# Fitting a helical minibinder to a STAS/SEC14 domain

An oily patch on a protein poses a problem of shape as well as chemistry. A binder has to cover it closely enough to displace water while accommodating the polar groups around its edge. Here the target is a STAS/SEC14 domain-containing protein from Alphaproteobacteria, and the site combines aromatic and aliphatic side chains with a charged rim.

Target sequence: MDADCAYRHCVGAIHGSVTLAVQRDMLWISVTKEAAGEDLLECFRHALASGHLATKMPTLVDLSSFTGNVDWQAIDQIRQLAPWGTGKGPRSRVAYVSRDSFFRFMLKIVEVLFPMTSHRQFDDQAHALEWLGEQR

Starting binder, 86 residues: NKKLTEEEKEIIKELKKEIKELEKELKELEKENEGRPEPSEYYEAFAEAAQVLINSFEKNSPEKTIKQLQSLVSAGKLMVKLIKAN

The binder meets the site with its second and third helices. Helix 2 lies along target F102, F105, K108 and V112, while helix 3 crosses target W72, D76, I109 and L113.

All structures and effects described here are computed, and none has been confirmed by experiment. Each variant edits the binder and is compared with the baseline, meaning the best design so far.

## 1. Y42V/A45P/A75M

Binder Y42 and A45, on helix 2, touch target V112 and K108 respectively, and A75, on helix 3, touches target W72. The Y42V/A45P/A75M variant is predicted to bind the target worse. Those contacts survive, and M75 also reaches target I109. Proline may strain the helix, but its effect cannot be separated from the other edits.

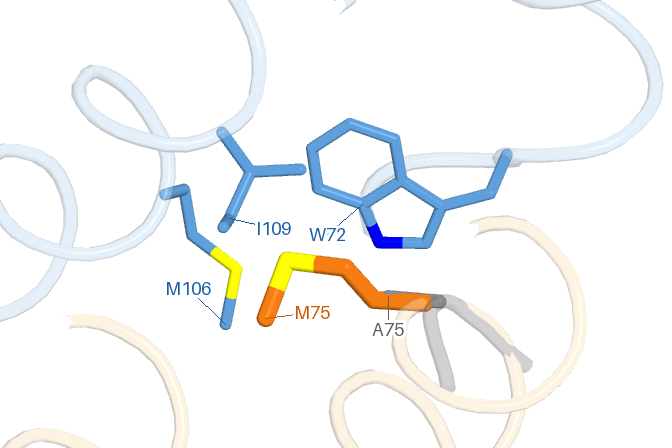
A75M near target W72, M106 and I109, with the old side chain gray, the new one orange and the target's residues blue. Throughout, dashed lines are the polar contacts of just the one model drawn; some don't hold up in repeat predictions, and the text doesn't count them.

## 2. A75I

This time only A75, the small side chain against target W72, changes. For the A75I variant, the predicted strength of binding shrinks sharply. Isoleucine adds contact with target I109, but binder S71 loses its backbone hydrogen bond to target W72. The extra bulk may push helix 3 out of position.

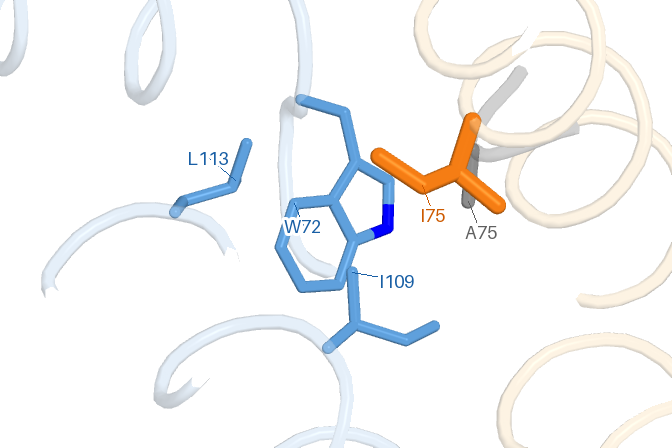
A75I with target W72, I109 and L113.

## 3. A49F

Binder A49, on helix 2, only grazes target F102, F105 and M106. Our model suggests that A49F hinders recognition of the target. The new ring presses against all of them, which looks like a good chemical match, but the gap may be too shallow to hold it.

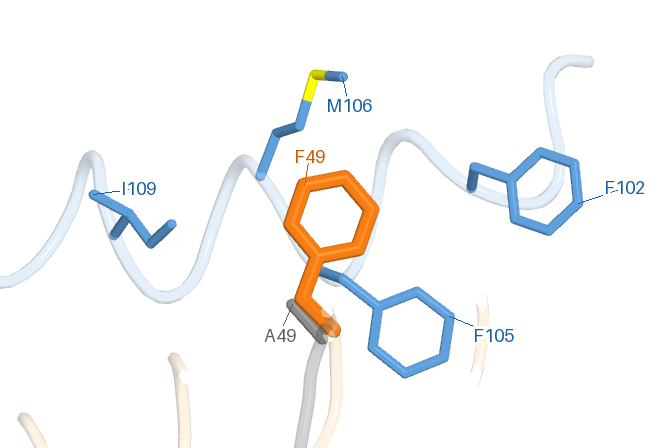
A49F among target F102, F105, M106 and I109.

## 4. S74G

Binder S74 sits on helix 3, just brushing target W72. When S74G is introduced into the baseline, predicted binding is left essentially unchanged. Glycine is similarly peripheral, so the serine hydroxyl seems to contribute little. The edit is not kept.

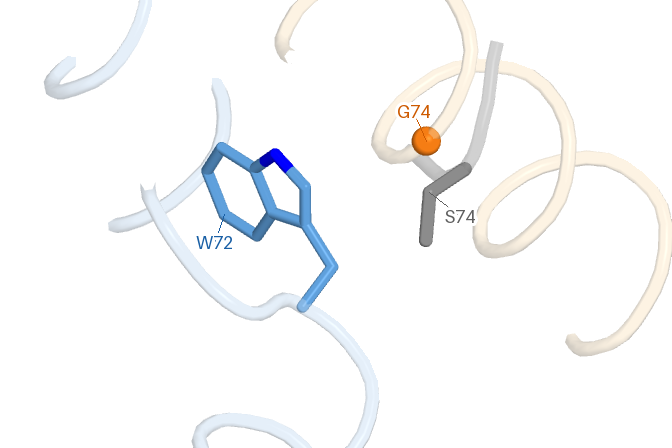
S74G beside target W72.

## 5. N1S/E30K/A75I

Binder N1, at the chain's start, and E30, on helix 1, have no lasting contact with the target, whereas A75 rests on target W72. The N1S/E30K/A75I variant is predicted to bind less strongly. I75 again reaches target I109, and binder S71 again loses its backbone hydrogen bond. The contacts do not explain why the drop is milder than with A75I alone.

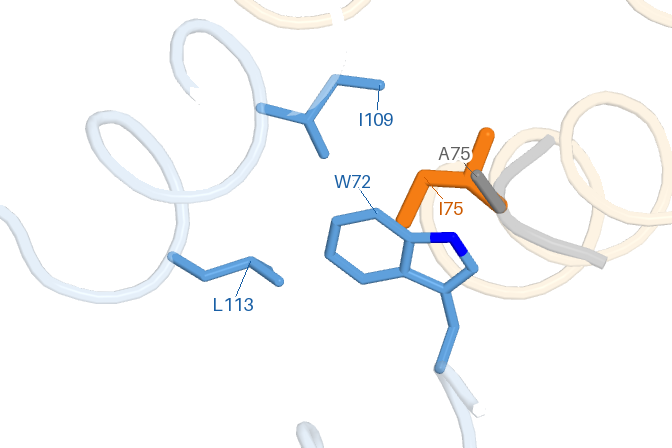
A75I with target W72, I109 and L113.

## 6. A75L

Leucine, which branches farther from the backbone than isoleucine, now replaces the alanine facing target W72. The A75L variant is expected to bind the target much worse. L75 touches target W72 and I109, just as I75 does. Since both shapes fare badly, size is the likelier problem.

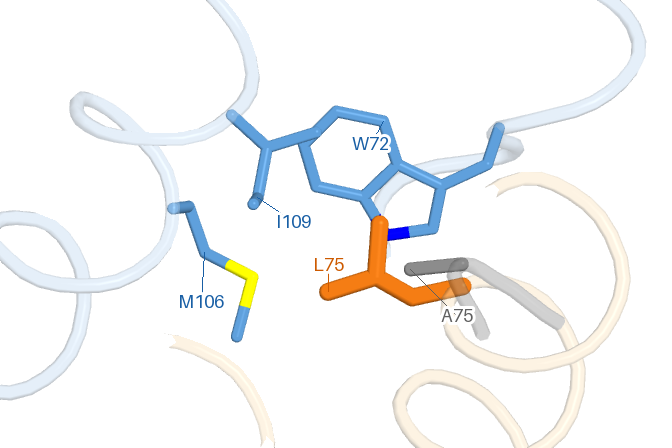
A75L near target W72, M106 and I109.

## 7. M79L

Binder M79, a turn farther along helix 3, lies against target I109. For the M79L variant, the computed strength of binding grows. Leucine keeps the same partner, and being less flexible, it may give up less freedom on settling into place. Binder E41 loses contact with target V112, as in several weaker variants, so that contact appears dispensable. M79L joins the baseline.

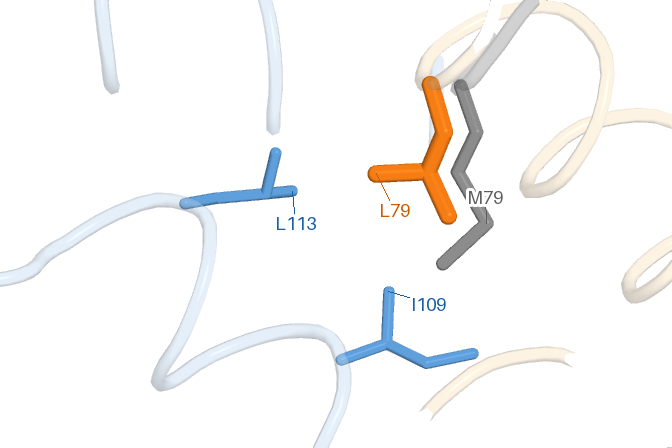
M79L next to target I109 and L113.

## 8. A75I

In the new baseline, binder A75 touches target I109 as well as W72. Our model suggests that A75I greatly hinders recognition of the target. Isoleucine gains no partners, while binder A45 and E48 lose contact with target I109 and F105 respectively. Binder S71 also loses its hydrogen bond to the backbone of target V70. Crowding at one position seems to disturb both helices.

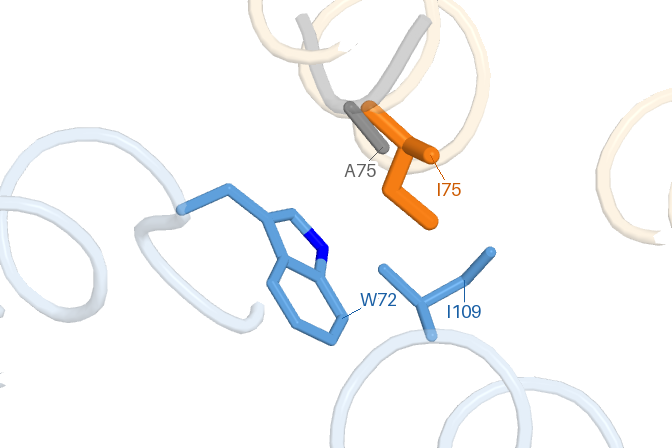
A75I with target W72 and I109.

## 9. Y42F

Binder Y42 covers target V112, and phenylalanine removes only its hydroxyl. When Y42F is introduced into the baseline, modelled binding is weakened. The ring still meets target V112, and the contacts offer no explanation for the loss.

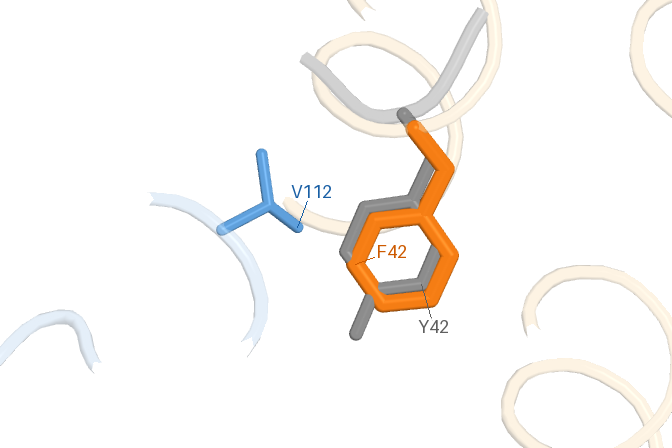
Y42F against target V112.

## 10. L78F

Binder L78, on helix 3, nestles among target W72, D76 and L113. The L78F variant is expected to bind far less strongly. Phenylalanine keeps these neighbours, but binder S71 loses its bond to the backbone of target V70 and its own backbone bond to target W72. A broad, rigid ring may shift the helix enough to break them.

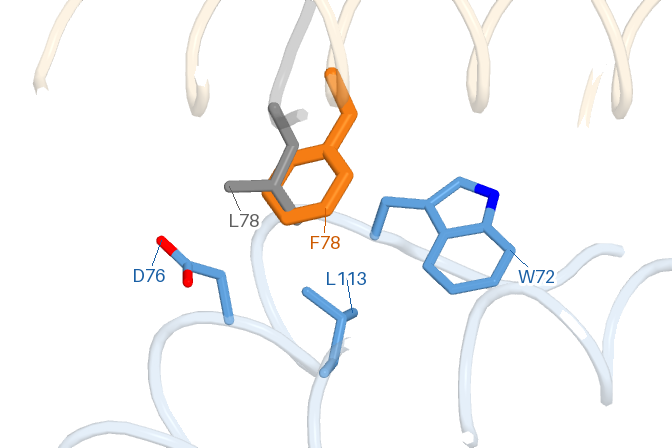
L78F among target W72, D76 and L113.

## 11. P39V/A75I/L82V

Binder P39, on helix 2, makes no steady contact, A75 meets target W72 and I109, and L82, near the end of helix 3, meets target R79. The P39V/A75I/L82V variant is predicted to bind the target much worse. I75 extends to target M106, V82 only skims the surface, and binder S71 loses hydrogen bonds. A75I is the likely culprit given its earlier results, which leaves the other edits unjudged.

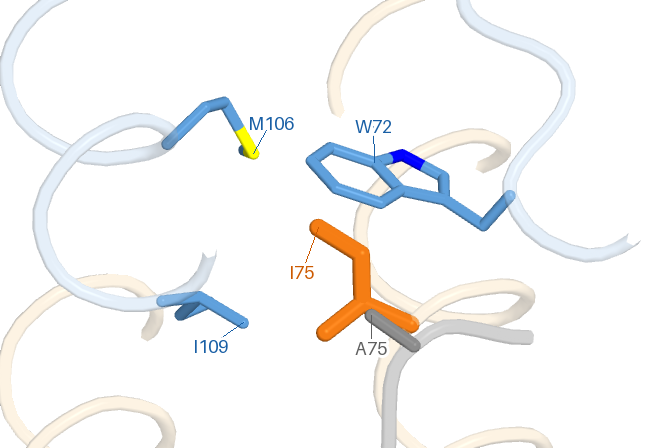
A75I with target W72, M106 and I109.

## 12. L78Y

Tyrosine brings a ring and a hydroxyl to the spot where binder L78 contacts target W72, D76 and L113. For the L78Y variant, the expected strength of binding shrinks sharply. Y78 forms a hydrogen bond with target D76, but binder K81 loses its salt bridge to that aspartate, and binder L82 parts from target R79. The new bond apparently cannot make up for an ill-fitting ring.

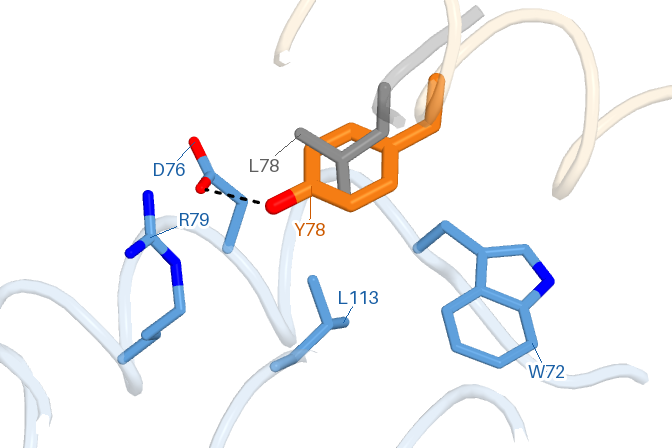
L78Y near target W72, D76, R79 and L113.

## 13. K67Q

Binder K67, early in helix 3, makes only glancing contact with target N69 in this baseline. Our model suggests that K67Q has little effect on recognition of the target. Glutamine is just as loosely engaged, so the positive charge seems unimportant here. The baseline retains lysine.

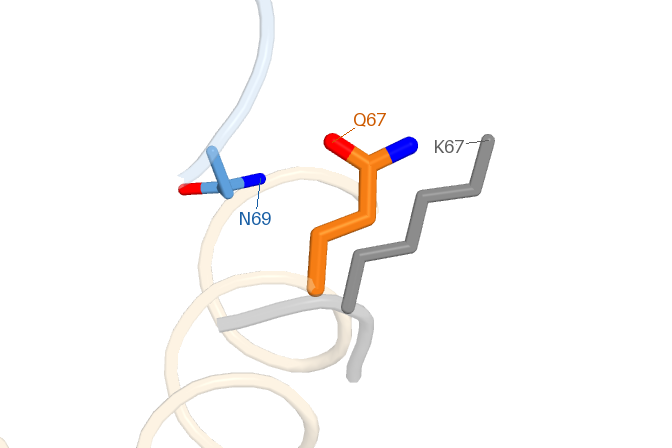
K67Q beside target N69.

## 14. Y42M/L79M/L82Q

Binder Y42, L79 and L82 lean on target V112, I109 and R79 respectively. When Y42M/L79M/L82Q is introduced into the baseline, predicted binding is weakened. The methionines keep the old partners and Q82 forms a hydrogen bond with target R79, while binder A45 loses target I109. Undoing M79L plausibly contributes, though the blame may be shared.

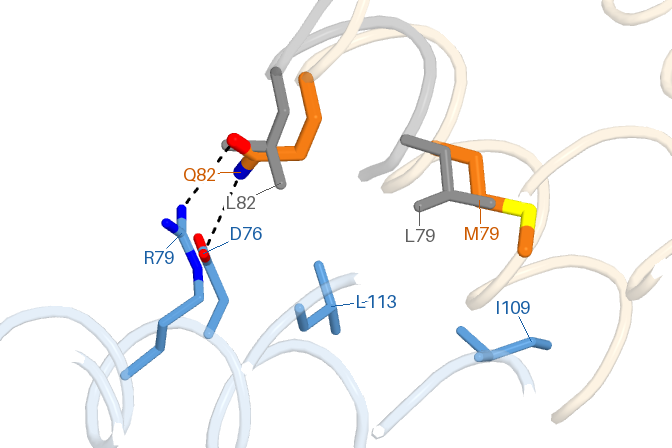
L82Q and L79M with target D76, R79, I109 and L113.

## 15. L78M

Methionine offers a flexible, unbranched alternative to binder L78 against target W72, D76 and L113. The L78M variant is predicted to bind less strongly. The same neighbours remain, but the salt bridge from binder K81 to target D76 disappears. Methionine costs less than either ring, suggesting that this position favors leucine's compact shape.

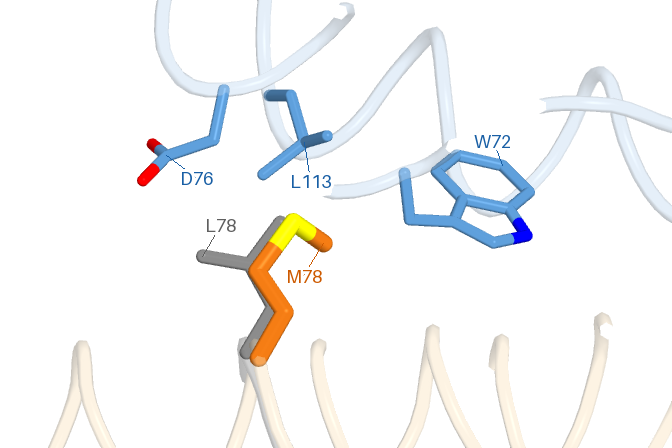
L78M among target W72, D76 and L113.

## 16. L53V/Q68N/S74G

Binder L53, on helix 2, contacts target F102. On helix 3, Q68 brushes target N69 and F102, and S74 now touches target W72. The L53V/Q68N/S74G variant is predicted to bind the target better.

V53 and N68 both meet target F102, while G74 scarcely reaches target W72. Binder K67 gains a hydrogen bond to the backbone of target T67, although binder S71 loses its bond to target V70 and binder L78 leaves target L113. Smaller side chains may let the helices settle closer, but no single edit can take the credit. All three are carried forward.

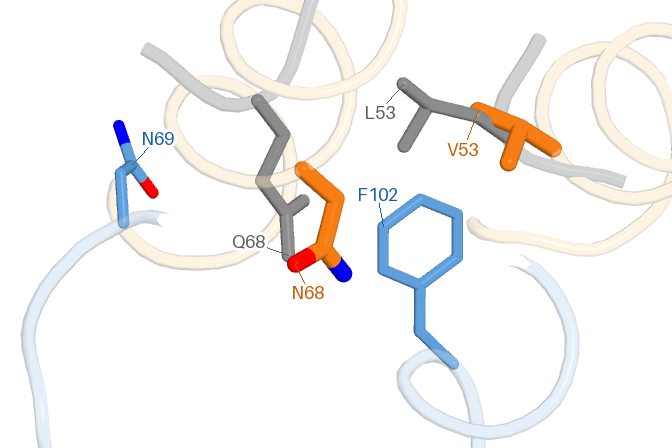
Q68N and L53V with target N69 and F102.

## 17. A75I

With the nearby side chains trimmed, binder A75 still faces target W72 and I109. For the A75I variant, the modelled strength of binding shrinks. Isoleucine keeps these partners and new contacts appear elsewhere, but binder S71 loses its backbone bond to target W72, and binder A45 and L82 lose contacts too. The space evidently remains too tight.

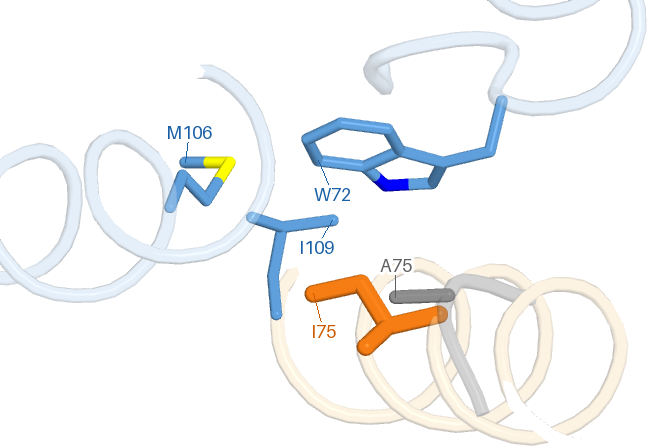
A75I near target W72, M106 and I109.

## 18. Y42F/S71L/L82Y

Binder Y42 touches target V112, S71 is hydrogen-bonded to target W72 through both side chain and backbone, and L82 lies against target R79. Our model suggests that Y42F/S71L/L82Y severely hinders recognition of the target.

L71 spreads across target N69, V70, W72, F102 and M106, and Y82 adds target L113. However, the serine's side-chain bond is gone, as is a salt bridge this baseline makes between binder K67 and target E34. Covering polar groups without a partner may be costly, though Y42F was already unfavorable alone.

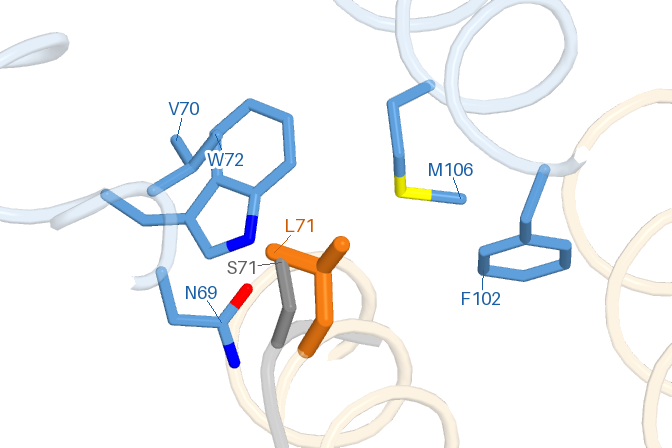
S71L among target N69, V70, W72, F102 and M106.

## 19. L82V

Binder L82, resting against target R79, is now the only residue edited. When L82V is introduced into the baseline, predicted binding is improved. Valine keeps target R79 and adds L113, which binder L78 also regains. The shorter side chain may let this end of the helix sit more snugly, a benefit that could have been masked in variant 11. The edit is kept.

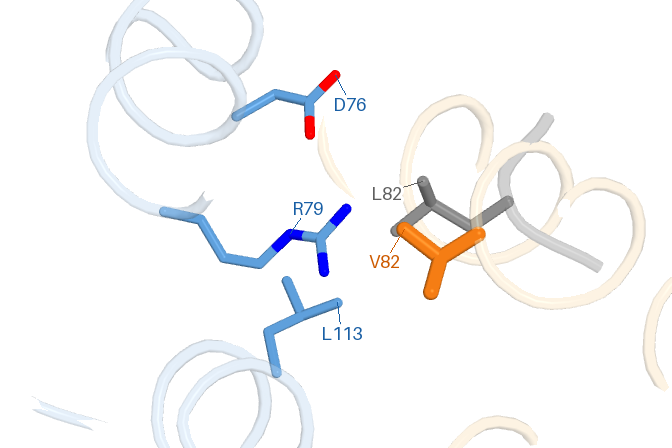
L82V near target D76, R79 and L113.

## What this target wants

The best design carries L53V/Q68N/S74G/M79L/L82V. It is predicted to bind far better than the starting design, and its modelled interface is a confident one.

Final binder: NKKLTEEEKEIIKELKKEIKELEKELKELEKENEGRPEPSEYYEAFAEAAQVVINSFEKNSPEKTIKNLQSLVGAGKLLVKVIKAN

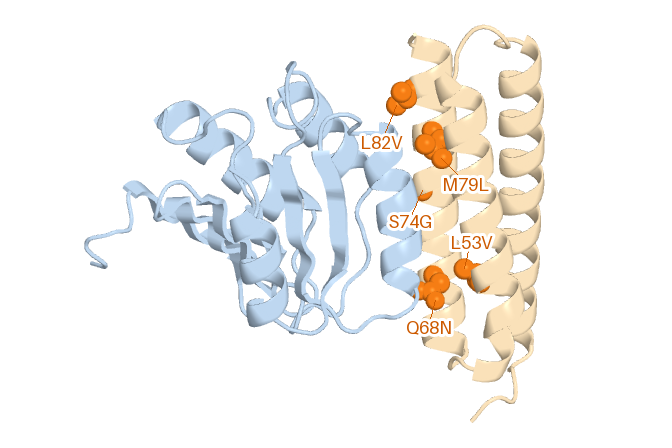
The final complex, with the target pale blue, the binder pale orange and the side chains that differ from the start shown as orange spheres.

The predictions favor compact side chains across the target's hydrophobic face. On helix 3, that means alanine at binder position 75 against target W72 and I109, leucines at 78 and 79, and valine at 82, with the last three gathered around target L113. On helix 2, they favor tyrosine at 42 over target V112 and alanine at 49 beside target F102. Binder V53 and N68 also flank that ring, though they were only tested as part of a group.

Polar contacts complete the modelled interface. Binder S71 forms hydrogen bonds with target W72, and binder E48, K64 and K81 pair with target K108, D100 and D76 respectively, although these salt bridges were never edited directly. Binder positions 67 and 74 appear more tolerant.

The main thing to avoid is added bulk, especially larger residues at binder position 75 and rings at 49 or 78. Methionine also fares worse than leucine at 78 and 79. On this surface, the predictions reward a close fit more than an extra contact.